# Side-chain swaps in a minibinder against chloramphenicol acetyltransferase

The target was chloramphenicol acetyltransferase from Pseudomonadota.

Target sequence: MRAMLMPGVTLGEGAIIAANSVVTKYVPPYAVVGGNPATIIKYRFDEKTIRRLLALEMYTWSPEKFDALKPLICASNIDAIEAASRDFKA

Starting binder sequence: HSRRRYFILLPDGSRVEISEEEARRLHSEFDQLLVLAYAGPPERMRKLRPVIPLSERRFLASAVWGGEIYDAYAVERDGDVYFIPRARQ

Structure prediction before any mutation:
């Protein structure tokens, strides 16, 4: 069974909803939730890393920027992603 | 005979082979960064909707990227594993 989302629920960027879950309320960014009703199982990263990922707003990047930084994203090297993003000029 | 291969099936219907370590990160750690690295920005994923084999899909989780919800499936076919993100809209 897929995850079920109640009407009007807001999901934070990077959230993961496990199988067989019923989400009844807000899910924080980068939280993993599961169950019925869904509760937070864990966060994907520590609080500092979550703030850094949110600040990057990678979902707003141009395709050119995303493709240029892809090797760093694949390596999950957040320090390098931040540095390269600041220097990117397109 | 052959070693198990792992792929991400992209929204345009193409596939990208990934390492066993990358597959482990996707499966057990829900490493959405790897999916994003291969699938690209949300606008790219939204424009193309891959054809997904209905009878072979197993749902793993839903994930949020750019304010949109994506469902992640795993499909085993001929000994190989395919990770399949799909936009819900």
């Amino acid at each position: 069974m897929r995850a079920m989302l109640m009407p009007g629920v807001t999901l934070g960027e990077g959230a993961i909803i496990a199988a067989n879950s019923v989400v009844t309320k807000y899910v924080p960014p980068y939280a993993v939730v599961g169950g019925n009703p869904a509760t937070i199982i864990k966060y994907r990263f520590d609080e500092k890393t979550i703030r850094r990922l949110l600040a990057l707003e990678m979902y707003t990047w141009s395709p050119e920027k995303f493709d240029a930084l892809k090797p760093l994203i694949c390596a999950s090297n957040i320090d390098a992603i931040e540095a390269a993003s600041r220097d990117f000029k397109a | 005979h052959s070693r198990r291969r792992y792929f991400i099936l992209l929204p345009d219907g193409s596939r990208v082979e990934i390492s066993e370590e990358e597959a482990r990160r996707l499966h057990s750690e829900f490493d959405q960064l790897l999916v994003l690295a291969y699938a690209g920005p949300p606008e790219r994923m939204r424009k193309l909707r891959p054809v997904i084999p209905l009878s072979e899909r197993r749902f793993l989780a839903s994930a949020v990227w750019g304010g949109e919800i994506y469902d992640a499936y795993a499909v085993e076919r001929d000994g190989d594993v395919y990770f399949i993100p799909r936009a819900r809209q």

All structures and binding effects described here were computed rather than measured.

## The binder's strands and second helix

The first candidate carried the binder swaps F59→T and A72→V. Loop residue F59 had rested against target M1, R2 and A19, while A72, in strand 4, had no stable target contact. The binder ended up with better predicted binding and became the current lead. T59 kept the same partners, suggesting that an aromatic ring was unnecessary, and binder D71 gained packing against target R2. Neither swap could be credited alone.

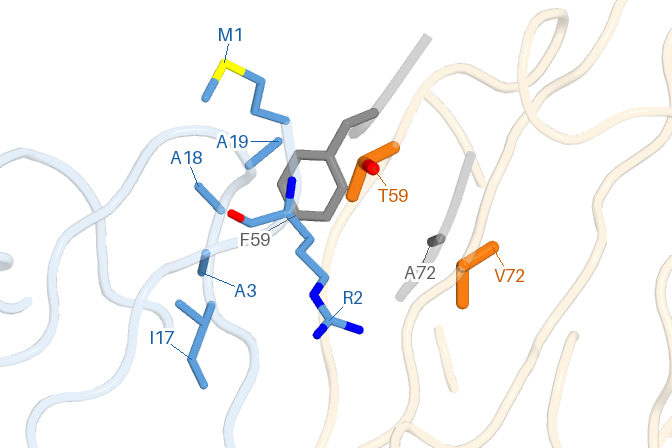
F59→T and A72→V near target M1, R2 and A19, with old side chains gray, new ones orange and target residues blue. Throughout, dashed lines are the polar contacts of just the one model drawn; the discussion ignores those that don't recur across predictions.

The next candidate combined S19→T, Q32→F, V35→L and A63→G. Q32 in helix 2 had lain against target I16, A63 had grazed target A15 and I16, and the others had no lasting contacts. The swaps made the modelled binder far stickier, and all were carried forward. F32 and G63 kept those neighbors, and binder A37 regained contact with target C74. Phenylalanine plausibly suited the nonpolar I16 better than glutamine, though its effect was not isolated.

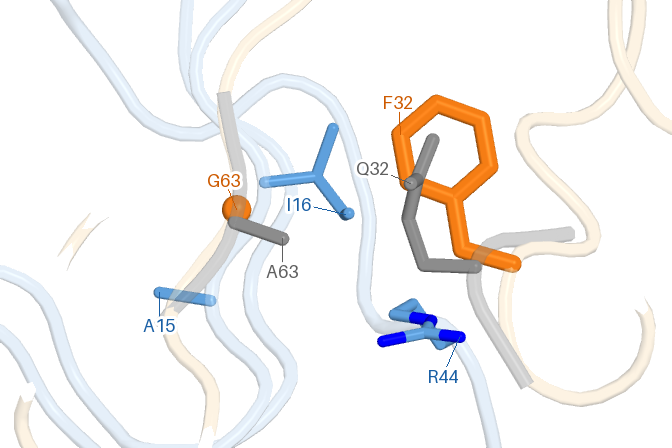
Q32→F and A63→G beside target A15, I16 and R44.

W65→A and I69→R altered two strand residues: W65 had nestled against target M58, Y59 and F66, and I69 against target L5 and L11. Predicted engagement waned sharply, and the current lead stayed. No reliable bound arrangement emerged, perhaps because one hydrophobic patch lost its cover while another was confronted with a charge.

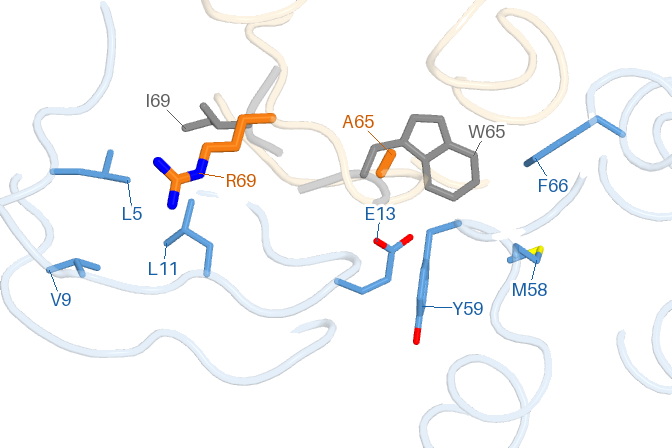
W65→A and I69→R with target L5, L11, M58, Y59 and F66.

L33→A, A37→I, P41→D and D71→N were tried together. L33 had brushed the target around F45 and I73, A37 had met target I73 and C74, P41 had lain on target P63 and F66, and D71 had formed a salt bridge with target R2. The binder ended up far worse in predicted binding and could not be placed with confidence. Crowding at position 37 and the loss of D71's charge were among the possible causes.

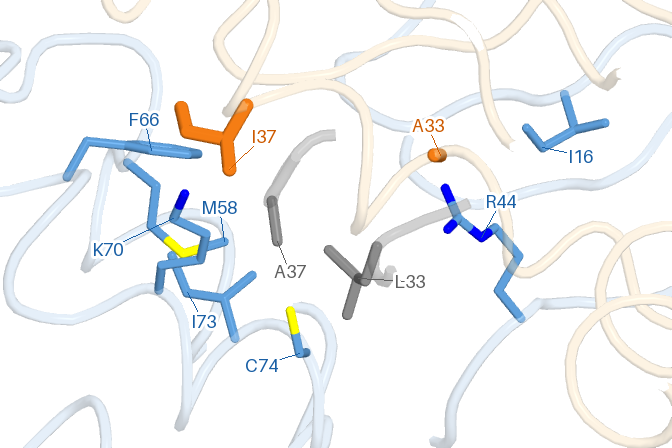
A37→I and L33→A laid onto the current lead's pose, near target M58, I73 and C74.

## The binder's loops and neighboring positions

E29→D was paired with R88→E. E29 had only skimmed target K42, whereas loop residue R88 had lain against target R2, despite their like charges, and hydrogen-bonded to the target A3 backbone. The pair rendered the binder much less sticky in the prediction. E88 formed a salt bridge with R2, but the backbone bond disappeared, as did binder I69's contact with target L5. Those losses may have outweighed the better charge match, although E29→D could also have contributed.

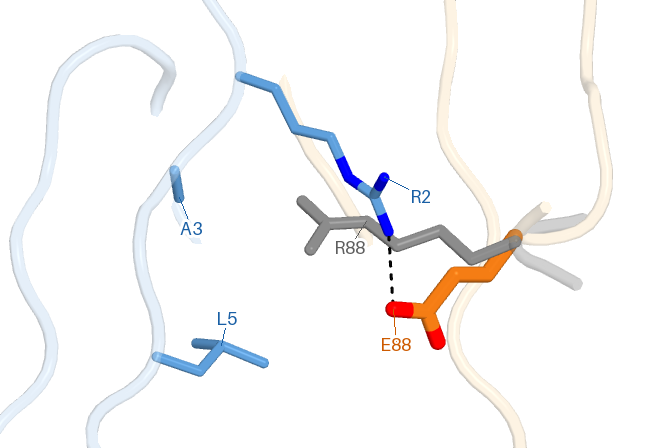
R88→E beside target R2, A3 and L5.

Another candidate carried A37→W, S62→V, G66→I and R88→L. S62 had paired backbone to backbone with target I17, and the G66 backbone had bonded to target E13. A37 had touched target I73 and C74, and R88 target R2 and A3. Computed engagement fell steeply, leaving no dependable complex. Bulky replacements for alanine and glycine may have prevented a close approach.

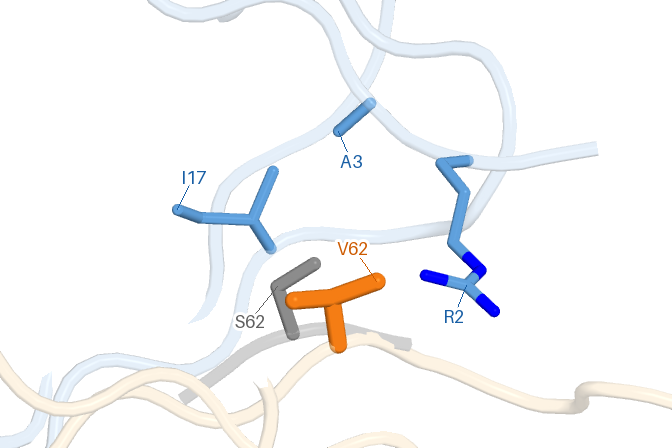
S62→V near target R2, A3 and I17.

L34→I, G40→K, P41→I and R88→K followed. On the target, L34 had contacted C74, G40 had grazed F66, P41 had covered P63 and F66, and R88 had held R2 and A3. Predicted binding ended up far worse. K40 reached F66, but I41 lost its partners, I34 and K88 made only glancing contact, and binder R44 lost its salt bridge to target D67. The fit along the target's helices appeared to have loosened.

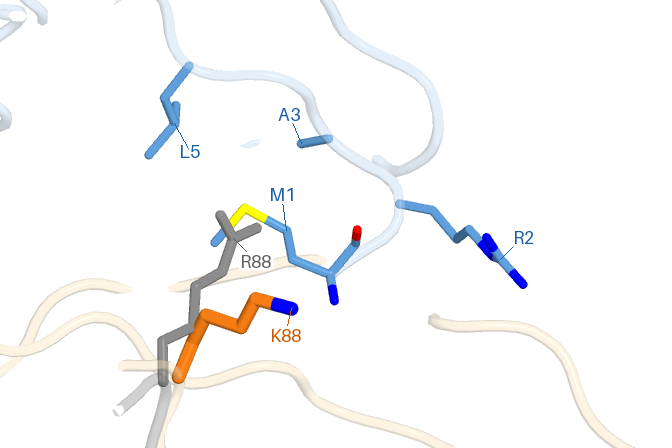
R88→K with target M1, R2, A3 and L5.

The next set was L33→A, P41→R, V64→L and G67→E. V64 had fitted against target L11, G12 and E13 while pairing with the backbone of target G14 and A15. G67 had bonded to target E13, and L33 and P41 had faced the target's helices. The swaps left the modelled binder far less sticky. L64 retained only L11, E67 had no stable partner, and A33 and R41 made marginal contacts. Lost backbone hydrogen bonds were a likely cause, despite new bonds elsewhere.

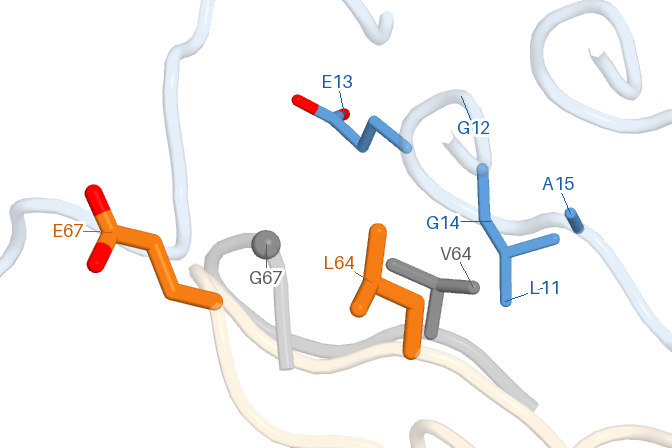
V64→L and G67→E along target L11 through A15.

## The aromatic contacts and the binder's N-terminus

L36→A, Y38→A, L60→I and W65→F were introduced together. Y38 had leaned on target K70 and C74, and W65 on target M58, Y59 and F66. L36 and L60 had skimmed target F66 and A19, respectively. Predicted engagement weakened greatly. F65 kept the tryptophan's partners, but A38 lost the tyrosine's, so reduced packing surface at either site could have been responsible.

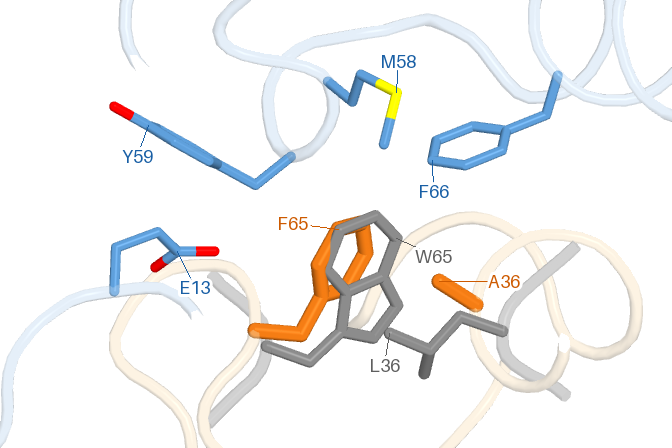
W65→F and L36→A near target M58, Y59 and F66.

A37→Y, V64→W, W65→R and G67→R came next. The original residues had contacted the target around C74, L11, Y59 and E13, respectively. The binder ended up with far poorer expected binding and no trustworthy placement. Large rings may have overfilled snug sites, and arginine probably suited the hydrophobic patch poorly.

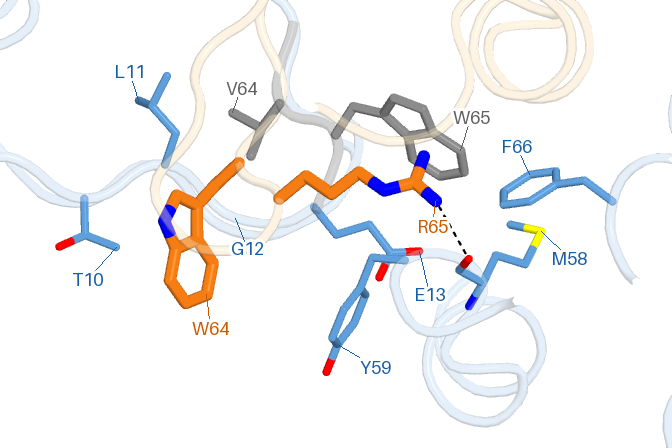
V64→W and W65→R with target L11, E13, M58, Y59 and F66.

H1→Q changed the binder's first residue, which had no regular contact with the target. It made the binder neither more nor less sticky in the model and was not kept. Q1 likewise stayed clear, which probably explained the result.

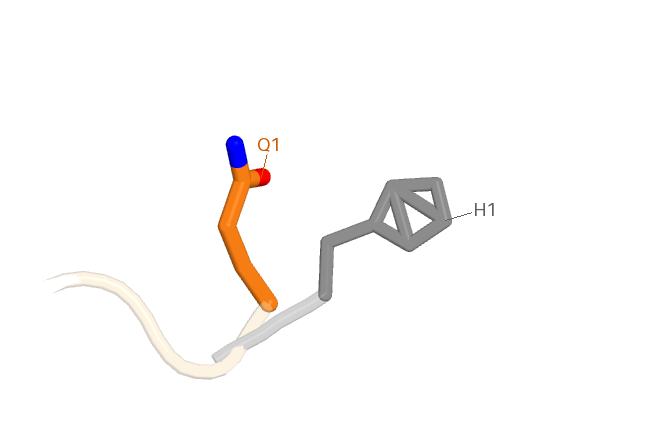
H1→Q, with no target residue close enough to be drawn.

L36→A, Y38→A and W65→F were then combined with T59→F. The first three positions had faced the target's helices, including F66 and C74, while T59 had touched target M1, R2 and A19. Computed engagement waned markedly. F59 and F65 retained their positions' contacts, but A38 again had none. The recurrence implicated the three shared swaps without separating them.

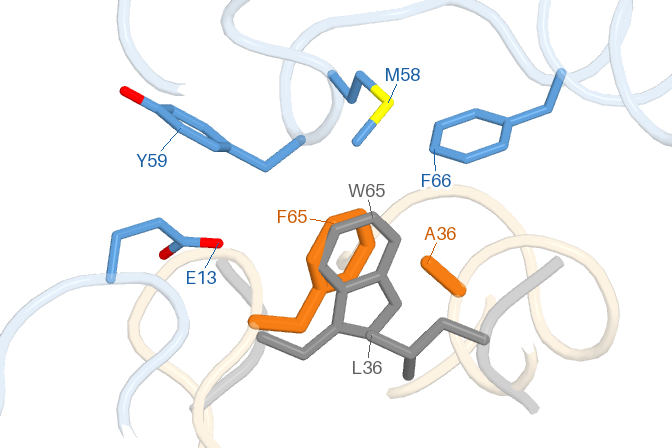
W65→F and L36→A beside target E13, M58, Y59 and F66.

## The target's helical face

One candidate joined E29→W, L33→D, A37→Y and S62→R. E29 and L33 had lightly touched the target near K42 and F45, A37 had met target I73 and C74, and S62 had paired with target I17. Predicted binding ended up much worse. D33 formed a salt bridge with target R44, and Y37 and R62 added hydrogen bonds to target K70 and A3, but binder L34 and Y38 came away from target C74. The new polar bonds apparently could not replace close packing.

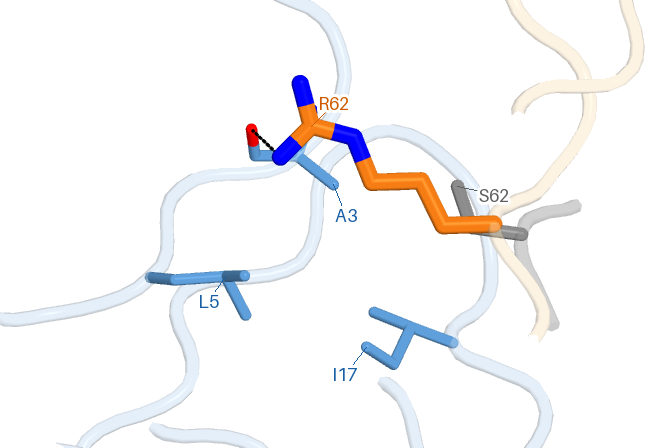
S62→R near target A3, L5 and I17.

R44→Y and T59→V altered the binder arginine that had paired with target D67 and the threonine beside target M1, R2 and A19. They rendered the modelled binder less sticky. Y44 settled against target P63, and V59 kept only R2. Loss of the salt bridge was a plausible, unisolated cause.

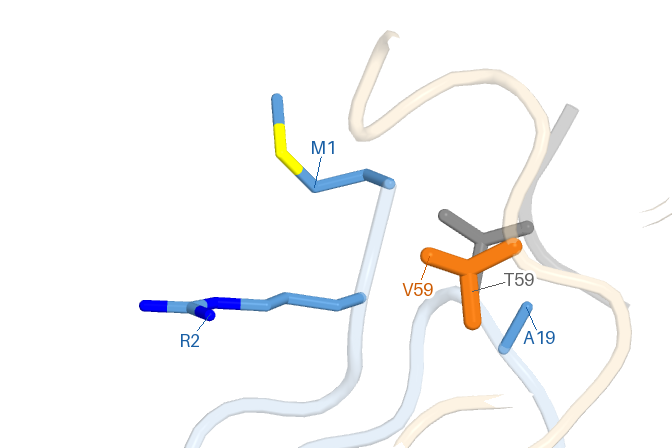
T59→V with target M1, R2 and A19.

F30→L, P41→Y, W65→T and Y70→F formed the next candidate. On the target, F30 had covered I16 and V32, P41 had met P63 and F66, W65 had lain against M58, Y59 and F66, and Y70 had grazed I16. Predicted engagement declined. Y41 kept its partners, L30 kept only I16, F70 had none, and T65 hydrogen-bonded to target E13. That bond probably did not repay the lost hydrophobic contact.

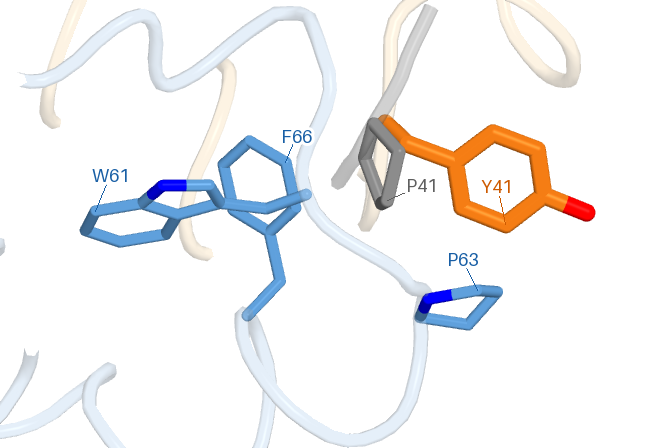
P41→Y beside target W61, P63 and F66.

## The surroundings of target R2 and C74

A87→F changed a strand 5 residue with no persistent target contact. The binder ended up binding better in the prediction and became the current lead. F87 also stayed off the target, and binder T59 lost target M1 and A19, so the contacts did not explain the gain.

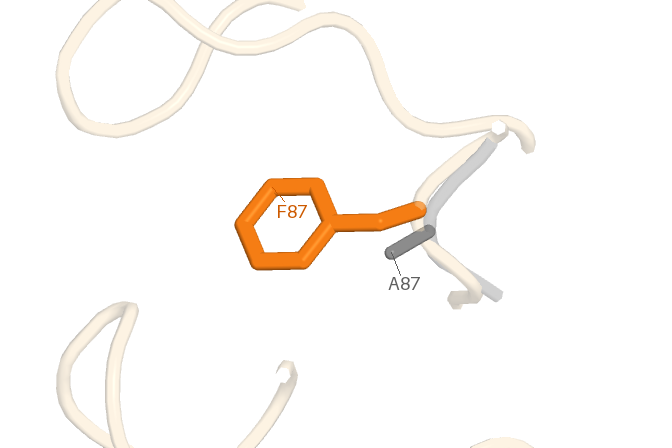
A87→F, with no target residue near enough to be drawn.

D71→A replaced the strand 4 aspartate that had lain against target R2 and formed a salt bridge with it. The swap made the modelled binder less sticky. A71 had no stable partner, and binder L33 and I69 shifted their contacts. This single swap tied the loss to position 71, most likely through the missing charge pair.

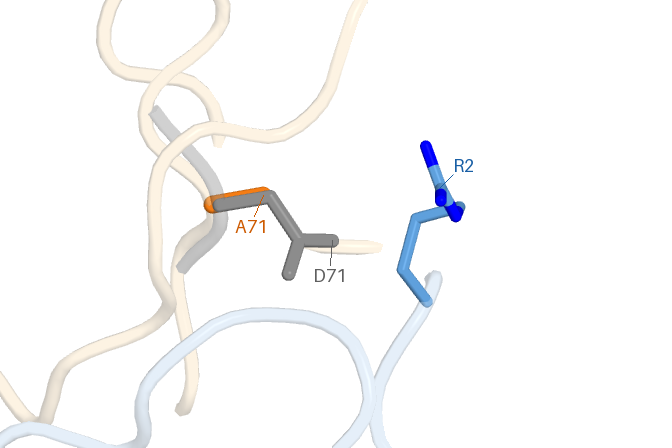
D71→A beside target R2.

L33→Y, G40→P, A61→R and R88→V were applied together. L33 had rested on target F45, G40 had skimmed target F66, A61 had brushed target I16 through A19, and R88 had held target R2 and A3. Computed engagement dropped sharply, with no credible bound arrangement. Crowding, a constrained loop or loss of the arginine's hydrogen bond could each have contributed.

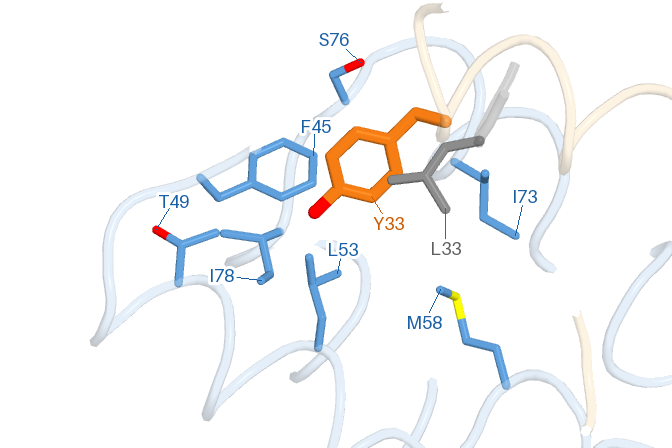
L33→Y among target F45, M58, I73 and S76.

R25→K altered a helix 1 residue that had hydrogen-bonded to the target C74 backbone. Predicted binding ended up about as good as before, and the current lead stayed. K25 made no lasting contact, suggesting that this bond contributed little.

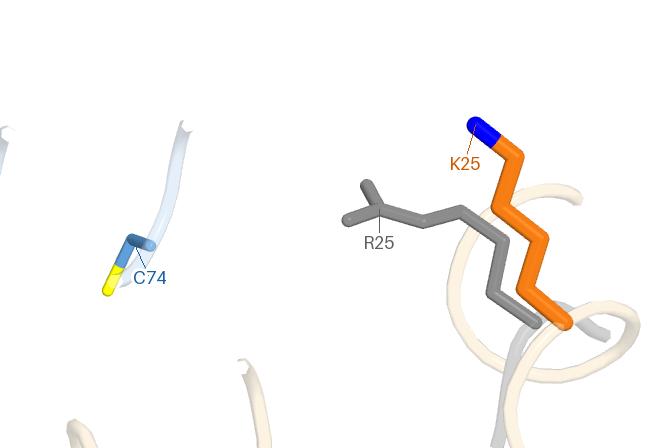
R25→K near target C74.

## The whole interface

The best design carried S19→T, Q32→F, V35→L, F59→T, A63→G, A72→V and A87→F, and was predicted to bind far better than the starting binder.

Final binder sequence: HSRRRYFILLPDGSRVEITEEEARRLHSEFDFLLLLAYAGPPERMRKLRPVIPLSERRTLASGVWGGEIYDVYAVERDGDVYFIPRFRQ

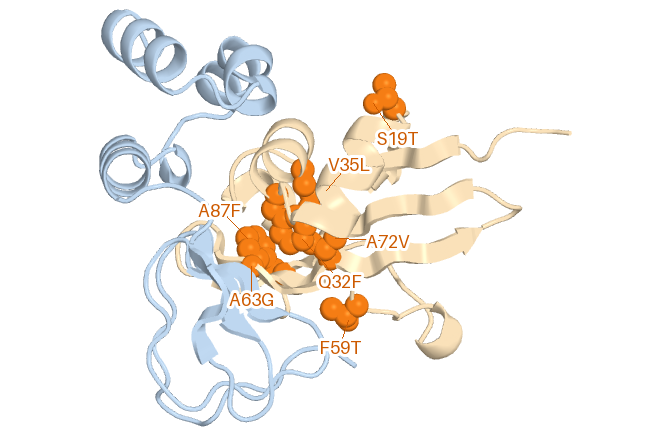
The final complex, with the target pale blue, the binder pale orange and side chains that differ from the start as orange spheres.

The predictions favored a binder that paired its backbone with the target through S62, V64, G66 and G67, and covered nearby nonpolar surfaces. Binder F30 and F32 lay on target I16, W65 on target M58, Y59 and F66, and I69 on target L5. Leucines at 33 and 34, a small A37, an aromatic Y38 and a compact P41 completed the fit around the target's helices. Most of these preferences were inferred from grouped swaps.

Among charged binder residues, aspartate at 71, opposite target R2, had the clearest support. Arginines at 44 and 88 also appeared useful, reaching target D67 and the A3 backbone, whereas R25 was replaceable. The predictions disfavored sets that crowded small residues, trimmed aromatic contacts or put charges on hydrophobic patches, even when new polar bonds formed. They favored preserving the central contacts while varying residues at or beyond the edge of the interface.